Editing a minibinder against a bacterial SRPBCC family protein

The target is an SRPBCC family protein from bacteria: MATIQREFDVPAAADAVWAALRDFGAVQALAPGFVTGCSLEESGTVRVVSFFNGLQVRERLVTLDEAARRIVYTASGGRTTHHNASVVVLPLAADSCRFVWTTDFLPDALAPAMAQMMDLGAQAMRSALTPPPR

The starting minibinder: QNHVDISELDDEELRASYEMLRAAMRYLRERLEEMEASPDADPAALARYREYAAEFERDNGPYLRELEAELRRRARQ

This is the structural model for those sequences.
């Protein structure tokens, strides 16, 4: 069983970051250029996501927990035989929060590829979620 | 960056690793070019992105060349 976690702090309120994250069909805006396309299926519970490298996966919403600011999804159509990913937004201060992204997957051999994708995705999301200076 | 030892990669893994890194470097370069061309780009965000892209190239550029060389070596066998 392999698990990869990436986290970063965002100088924005947790609710602002959560508003961006909870909109399941808007993932292209969350990670522009990293995600090159997104369409919704099954009444919005599945997103078909295309990435910069031509990969396309189907991501199914498992949990959307407003109180915890936590979203969970599972992906298929890639090389994983098991996949579960979660993002939680943790308030740090009025204008600061921590974005924590965790992916559990099999087979373990995919860990280098998963880490690379998550590193690039985290950079894209951190960039998109960071507000412009005043 | 933790790079897998190339000797541990089968042909399919080797090609996938090469294609992934090549696509990633192209993606980062194109994103940086878009930000540099934008009159509204935040200078601090641009500087941060520029450093990230440069670090990515330093960490992965040599490995990408090794992957390419090994792909060529296996193609001759």
């Amino acid at each position: 069983m392999a698990t990869i976690q990436r986290e970063f702090d965002v100088p924005a309120a947790a609710d602002a970051v959560w508003a961006a994250l909870r909109d399941f069909g808007a993932v292209q805006a969350l990670a522009p250029g990293f995600v090159t396309g997104c369409s919704l299926e099954e009444s919005g519970t599945v997103r078909v996501v295309s990435f910069f490298n031509g990969l396309q996966v189907r991501e199914r919403l498992v949990t959307l927990d407003e109180a915890a600011r936590r979203i969970v999804y599972t992906a298929s159509g890639g090389r994983t035989t098991h996949h579960n990913a979660s993002v939680v937004v943790l308030p740090l201060a009025a204008d600061s929060c921590r974005f924590v992204w965790t992916t559990d997957f099999l087979p373990d051999a995919l860990a280098p590829a998963m880490a690379q994708m998550m590193d690039l995705g985290a950079q894209a999301m951190r960039s998109a979620l960071t507000p412009p200076p005043r | 960056q933790n790079h897998v030892d190339i000797s541990e990669l089968d042909d399919e893994e080797l090609r996938a690793s090469y294609e992934m890194l090549r696509a990633a470097m192209r993606y980062l370069r194109e994103r940086l070019e878009e930000m540099e061309a934008s009159p509204d780009a935040d200078p601090a965000a641009l500087a941060r992105y520029r450093e990230y892209a440069a670090e990515f190239e330093r960490d992965n550029g040599p490995y990408l060349r090794e992957l390419e060389a090994e792909l060529r070596r296996r193609a001759r066998q």

All structures and changes in binding described here are computed predictions, not measurements.

What does Y27I + Y52L do to the starting binder?

Result: It underperforms in silico by a wide margin. At the start, binder Y27 on the first helix lies against target G33, F34 and F52, while binder Y52 on the second helix meets target Q123. With both rings replaced by smaller, branched side chains, the binder has no reliable predicted placement. Flat aromatic surfaces may matter at either position or both.

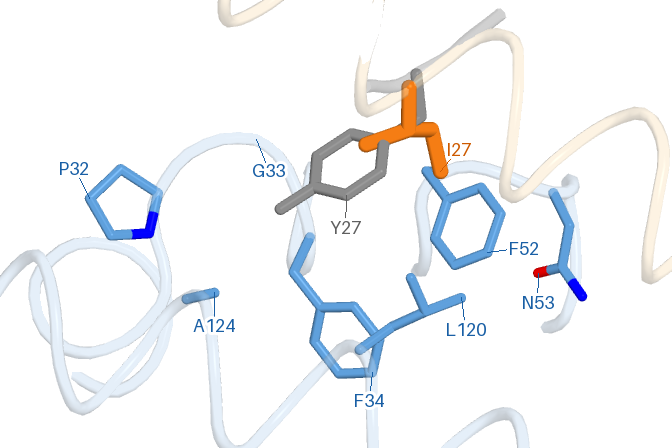
Y27I overlaid on the earlier pose near target G33, F34 and F52, with the old side chain gray, the new one orange and the target blue. These views use one predicted model apiece and draw its polar contacts as dashes; the text counts only contacts that most of the models share.

How does the starting binder respond to A23F + D42W?

Result: This design falls far short in silico. Binder A23, on the first helix, sits against target F52 and N53, and loop residue D42 rests on target P133. After the edits the binder docks differently, with F23 just grazing target Q123 and W42 finding no lasting partner. The added bulk may not fit the original arrangement.

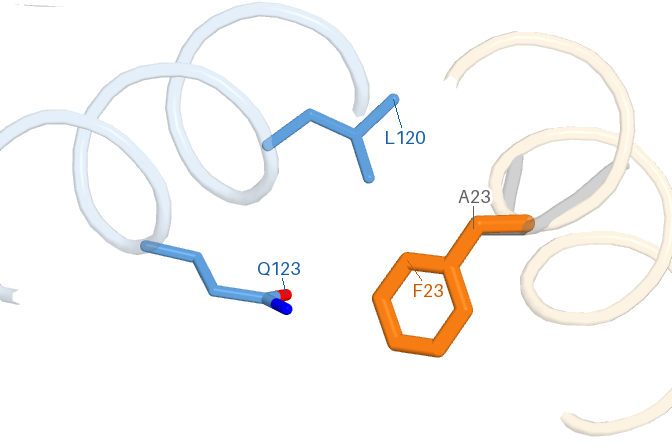
A23F near target L120 and Q123, with the old binder overlaid on the new pose.

What comes of A24V + Y49F?

Result: The starting sequence greatly outperforms it in silico. Before the edits, binder A24 touches target F52, and binder Y49 brushes target Q123. Valine adds a branch, and phenylalanine removes a hydroxyl. The variant cannot be placed with confidence, so contacts do not reveal which change matters.

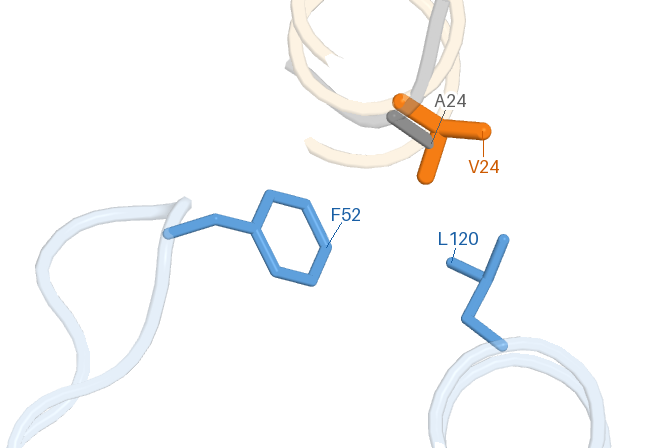
A24V overlaid on the earlier pose beside target F52 and L120.

How does A16D + Y52F fare?

Result: It outperforms the start by a wide margin in silico and becomes the parent sequence, the base for further edits. Binder Y52 lies only against target Q123, whereas phenylalanine also covers D119 and L120 on the same target helix. Without its hydroxyl, the ring may settle more easily beside the leucine. On the binder's first helix, A16 has no steady partner, but D16 reaches target R79, whose positive charge suits an aspartate.

Elsewhere, binder Y27 gains a hydrogen bond to the backbone of target F34 and contact with L120, and binder L21 meets target Q116. Binder M20 and A23 come away from target F52. Neither edit can be credited alone.

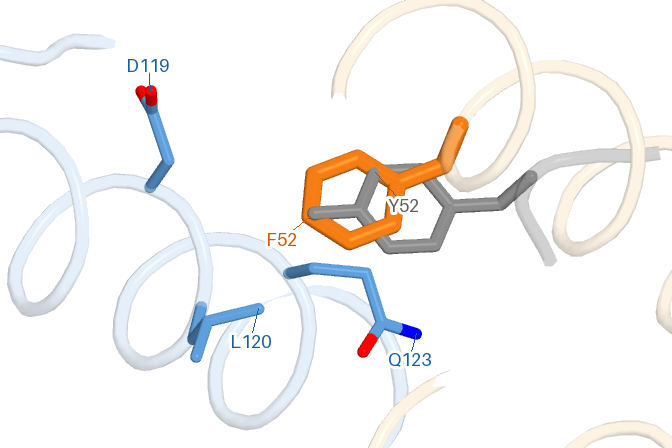
Binder Y52F beside target D119, L120 and Q123.

What happens when this parent sequence takes D42N + F52R?

Result: The design heavily underperforms in silico. Binder D42 only skims target P133, while N42 rests on target T130 and P133 and hydrogen bonds to the backbone of P131. But arginine at binder position 52 keeps only target Q123, giving up D119 and L120. The binder shifts, losing its Y27 hydrogen bond and its L21 contact, and its R48 comes close to the similarly positive target R126. The loop's gains apparently cannot repay these costs.

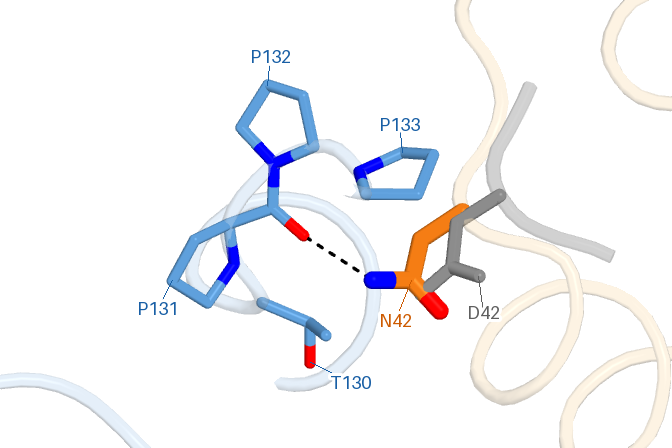
D42N near target T130, P131 and P133, with the old binder overlaid on the new pose.

Where does S17L + R31V land?

Result: It underperforms the parent sequence in silico. Both positions lie on the binder's first helix at the fringe of the interface, S17 near target R79 and R31 near target P32 and G33. Neither hydrophobic replacement makes a stable contact. Binder A23 and Y49 pick up some packing, but Y27 loses its hydrogen bond and R48 approaches target R126, so the cost may be indirect.

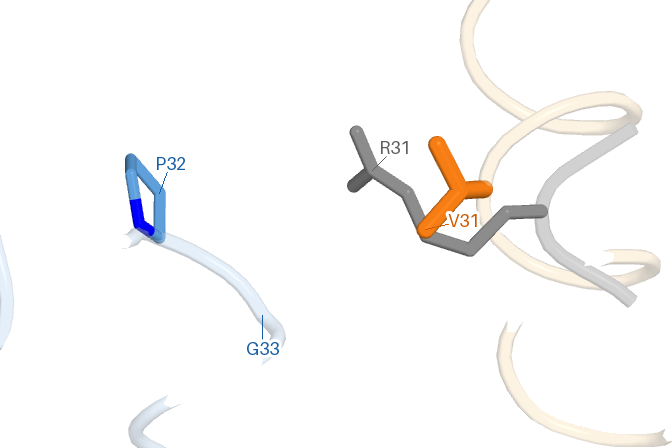
R31V beside target P32 and G33.

What is the effect of Y27R + F52M?

Result: In silico, it underperforms severely. The parent's Y27 spans target G33, F34, F52 and L120, and its own F52 covers target D119, L120 and Q123. With flexible chains in place of both rings, no trustworthy pose emerges. Arginine's charge is plausibly a poor match for the largely nonpolar patch around binder position 27.

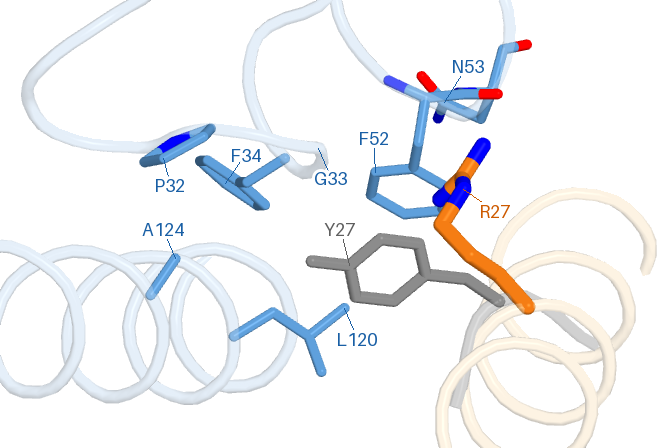
Y27R overlaid on the earlier pose among target G33, F34, F52 and L120.

How does E13L + L21K compare?

Result: The parent sequence outperforms it in silico. Binder position 13 only grazes target R79 with either side chain, though leucine removes a complementary charge. Binder K21 trades leucine's packing against target Q116 for a hydrogen bond, and binder M20 and A24 also engage that glutamine. Meanwhile A24 leaves target F52 and binder Y27 loses its hydrogen bond, which may outweigh those gains.

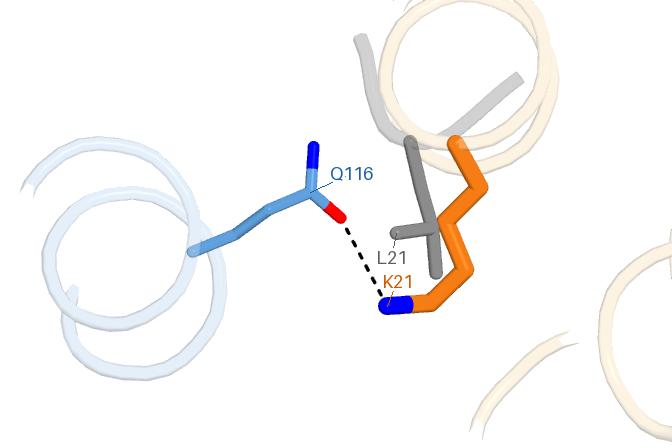
L21K beside target Q116.

What about D42E + F52P?

Result: This pair underperforms by a large margin in silico. The longer E42 in the binder's loop makes fuller contact with target P133, but binder P52 retains only target Q123. Along the second helix, binder Y49 loses target Q123 and binder F56 loses target L120. Proline lacks the backbone hydrogen that a helix relies on, so it may disturb its neighbors as well as removing the ring.

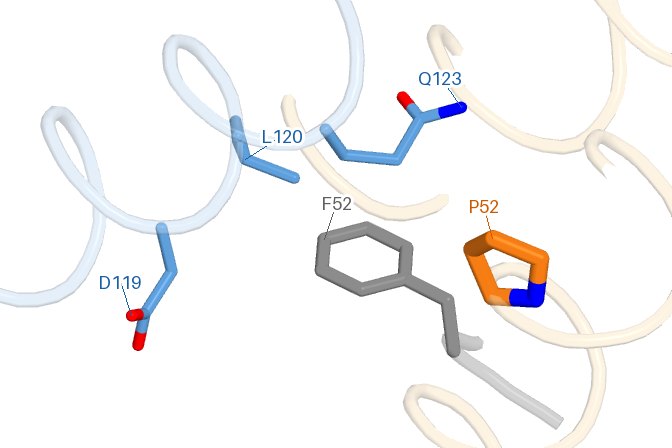
Binder F52P beside target D119, L120 and Q123.

What follows from L28E + F52H?

Result: The design trails far behind the parent sequence in silico. Binder L28 and F52 both lean on target L120 in the parent. The variant adopts another pose, with E28 hydrogen bonding to target Q116 and H52 lying against target P112 and A113. A likely reading is that these more polar side chains make poor partners for the target's leucine.

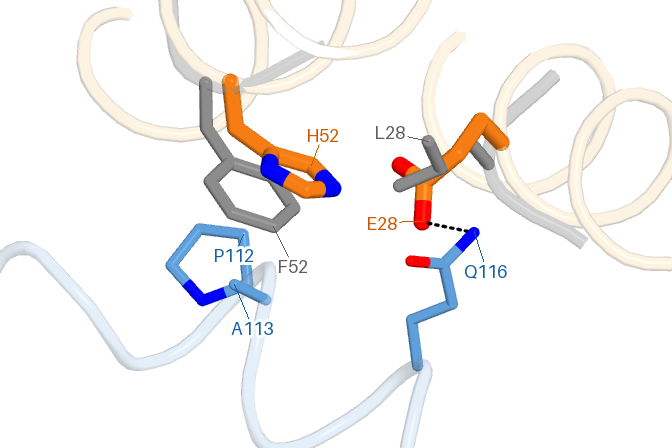
Binder L28E + F52H near target P112, A113 and Q116, with the old binder overlaid on the new pose.

How does A23Y + F52N turn out?

Result: It greatly underperforms in silico. Binder A23, which touches target N53, grows into a large ring, while the binder's ring over target D119, L120 and Q123 shrinks to a polar amide. Crowding and lost packing are both possible, but the predicted placement is too uncertain to tell.

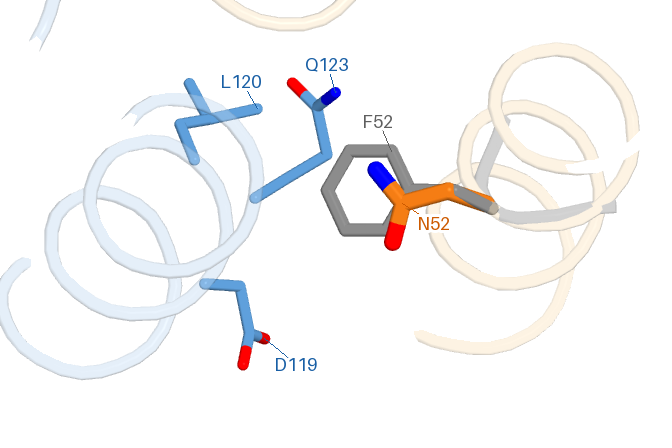
Binder F52N overlaid on the earlier pose beside target D119, L120 and Q123.

What does A24G + L28V do?

Result: It performs about level with the parent sequence in silico and is not carried forward. Both edits trim the binder's first helix, reducing position 24's contact with target F52 and position 28's with target L120 to a light touch. Binder L21 gains contact with target A113 and a backbone hydrogen bond to Q116. Either the trimmed contacts matter little or the new ones compensate.

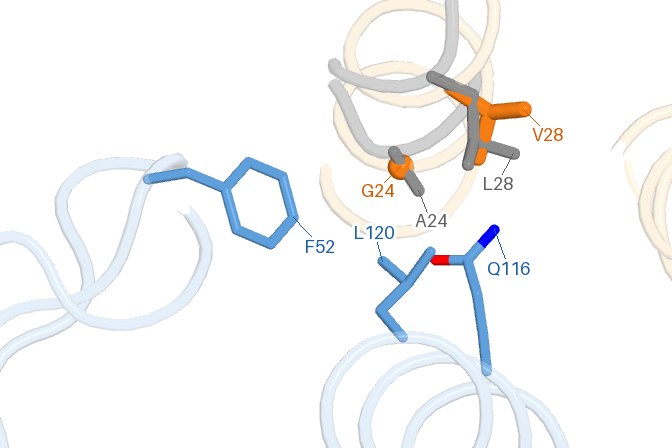
A24G + L28V near target F52, Q116 and L120.

How does the parent sequence respond to V4P + Y27F?

Result: The edited design underperforms in silico. Binder F27 still lies against target G33, F34, F52 and L120, but has no hydroxyl to bond with the F34 backbone. Near the binder's N terminus, P4 keeps valine's contact with target P112 and drops A109. Binder R48 also nears target R126. The missing hydrogen bond is a plausible cause, though this pair does not isolate it.

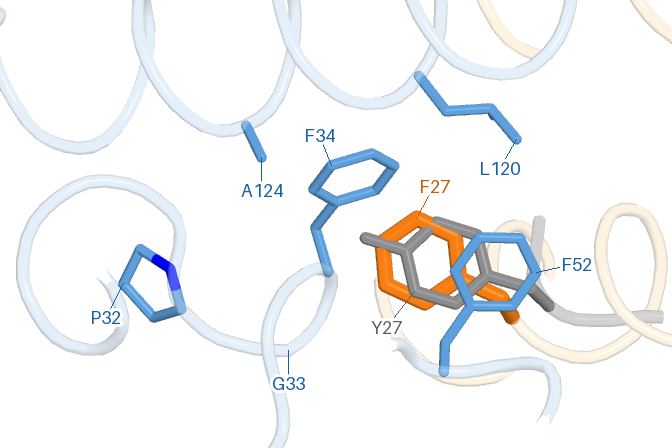
Y27F among target G33, F34, F52 and L120.

What happens with Y27D + N60T?

Result: The parent sequence outperforms it by far in silico. Binder N60, on the second helix, only brushes target Q116, whereas Y27 supplies broad packing and the bond to target F34. A short, charged aspartate seems unlikely to do the tyrosine's job, but there is no dependable pose in which to check.

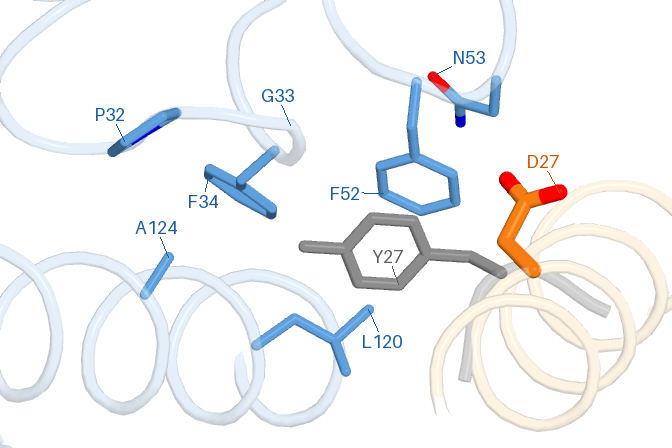
Y27D overlaid on the earlier pose among target G33, F34, F52 and L120.

Where does V4P + M20I stand?

Result: It underperforms in silico. Binder P4 again holds target P112 but loses A109. On the first helix, binder M20 reaches target A113 and M117, while the shorter, branched isoleucine reaches only A113. The binder's Y27 hydrogen bond disappears too. Any of these losses could contribute.

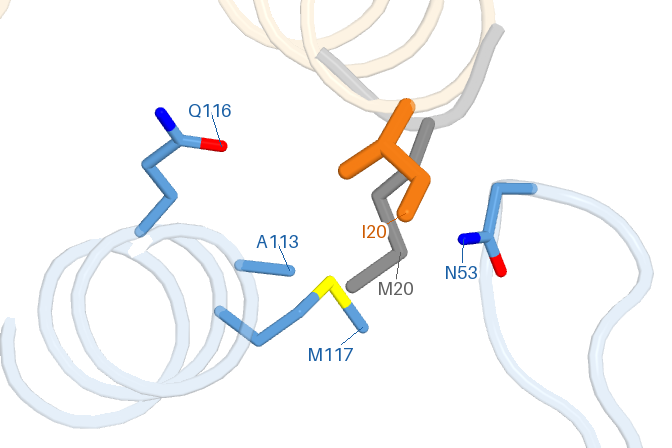
M20I near target A113, Q116 and M117.

What comes of L21T + L28V?

Result: This design outperforms the parent sequence in silico and takes its place. Binder T21 keeps leucine's packing against target Q116 and adds a hydrogen bond, a natural pairing of hydroxyl and amide. Binder V28 only skims target L120, where leucine sat firmly, and binder A24 leaves target F52. L28V also appears in the level-performing A24G + L28V design, which points toward threonine as the source of the gain without proving it.

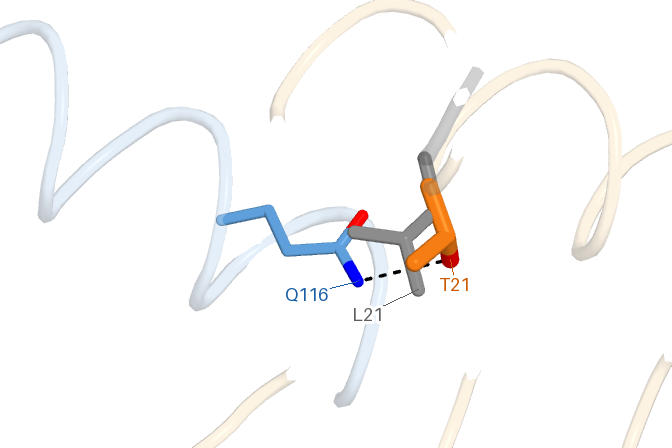
L21T beside target Q116.

How does L9F + R76A fare on this parent sequence?

Result: The two are roughly tied in silico, and the parent sequence stays. In a binder loop, F9 settles against target A109, which leucine only grazes. Binder position 76, at the end of the second helix, has no steady partner before or after. Binder N60 gains contact with target Q116, but the extra packing brings no clear predicted benefit.

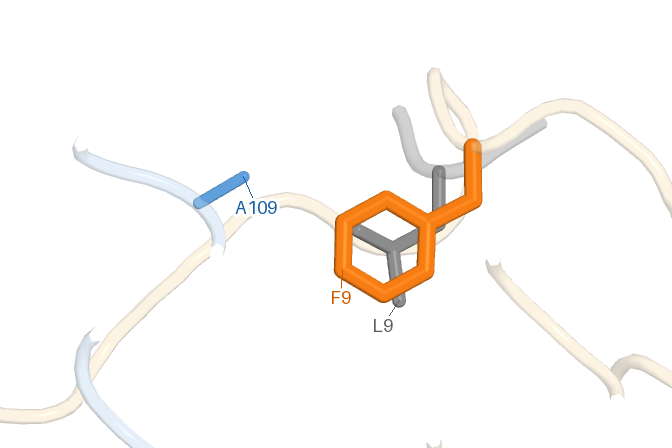
L9F beside target A109.

The best design overall carries A16D + L21T + L28V + Y52F, far outperforms the start in silico and has a confidently predicted interface: QNHVDISELDDEELRDSYEMTRAAMRYVRERLEEMEASPDADPAALARYREFAAEFERDNGPYLRELEAELRRRARQ

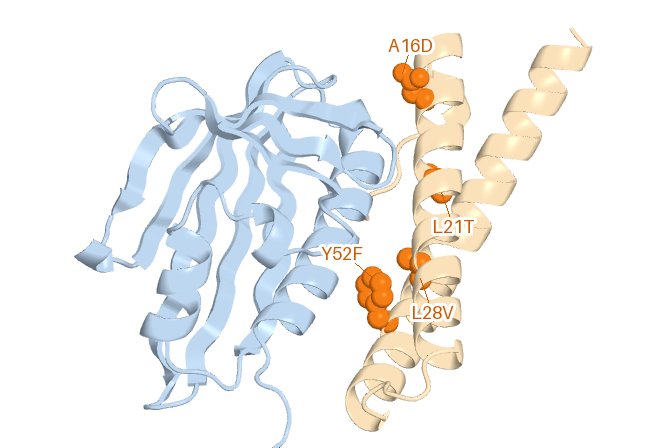
The final complex, with the target pale blue, the binder pale orange and the side chains that differ from the start as orange spheres.

What does this target want from a binder? The predictions favor aromatic rings around target L120. At binder position 27 they favor tyrosine, which lies against target G33, F34, F52 and L120 and hydrogen bonds to the F34 backbone. Several underperforming designs lose that bond even with the tyrosine intact. At binder position 52 they favor phenylalanine, which joins binder F56 along the target helix from Q116 to Q123.

Around these rings, the predictions favor matched polar groups: acidic binder E12 and D16 form salt bridges with target R79, and binder T21 and N60 hydrogen bond to target Q116. Further packing comes from binder M20 on target M117, binder V4 and Y63 on target P112, binder Y49 on target Q123 and binder D42 on target P133. Valine suffices at binder position 28.

The predictions disfavor designs that put aliphatic or charged residues at binder position 27, replace the phenyl ring at 52 with aliphatic, polar or proline side chains, add bulk at 23 or 24, or place a charge at 28 or proline at 4. Because every edit comes with a partner, these are patterns across designs rather than verdicts on single residues.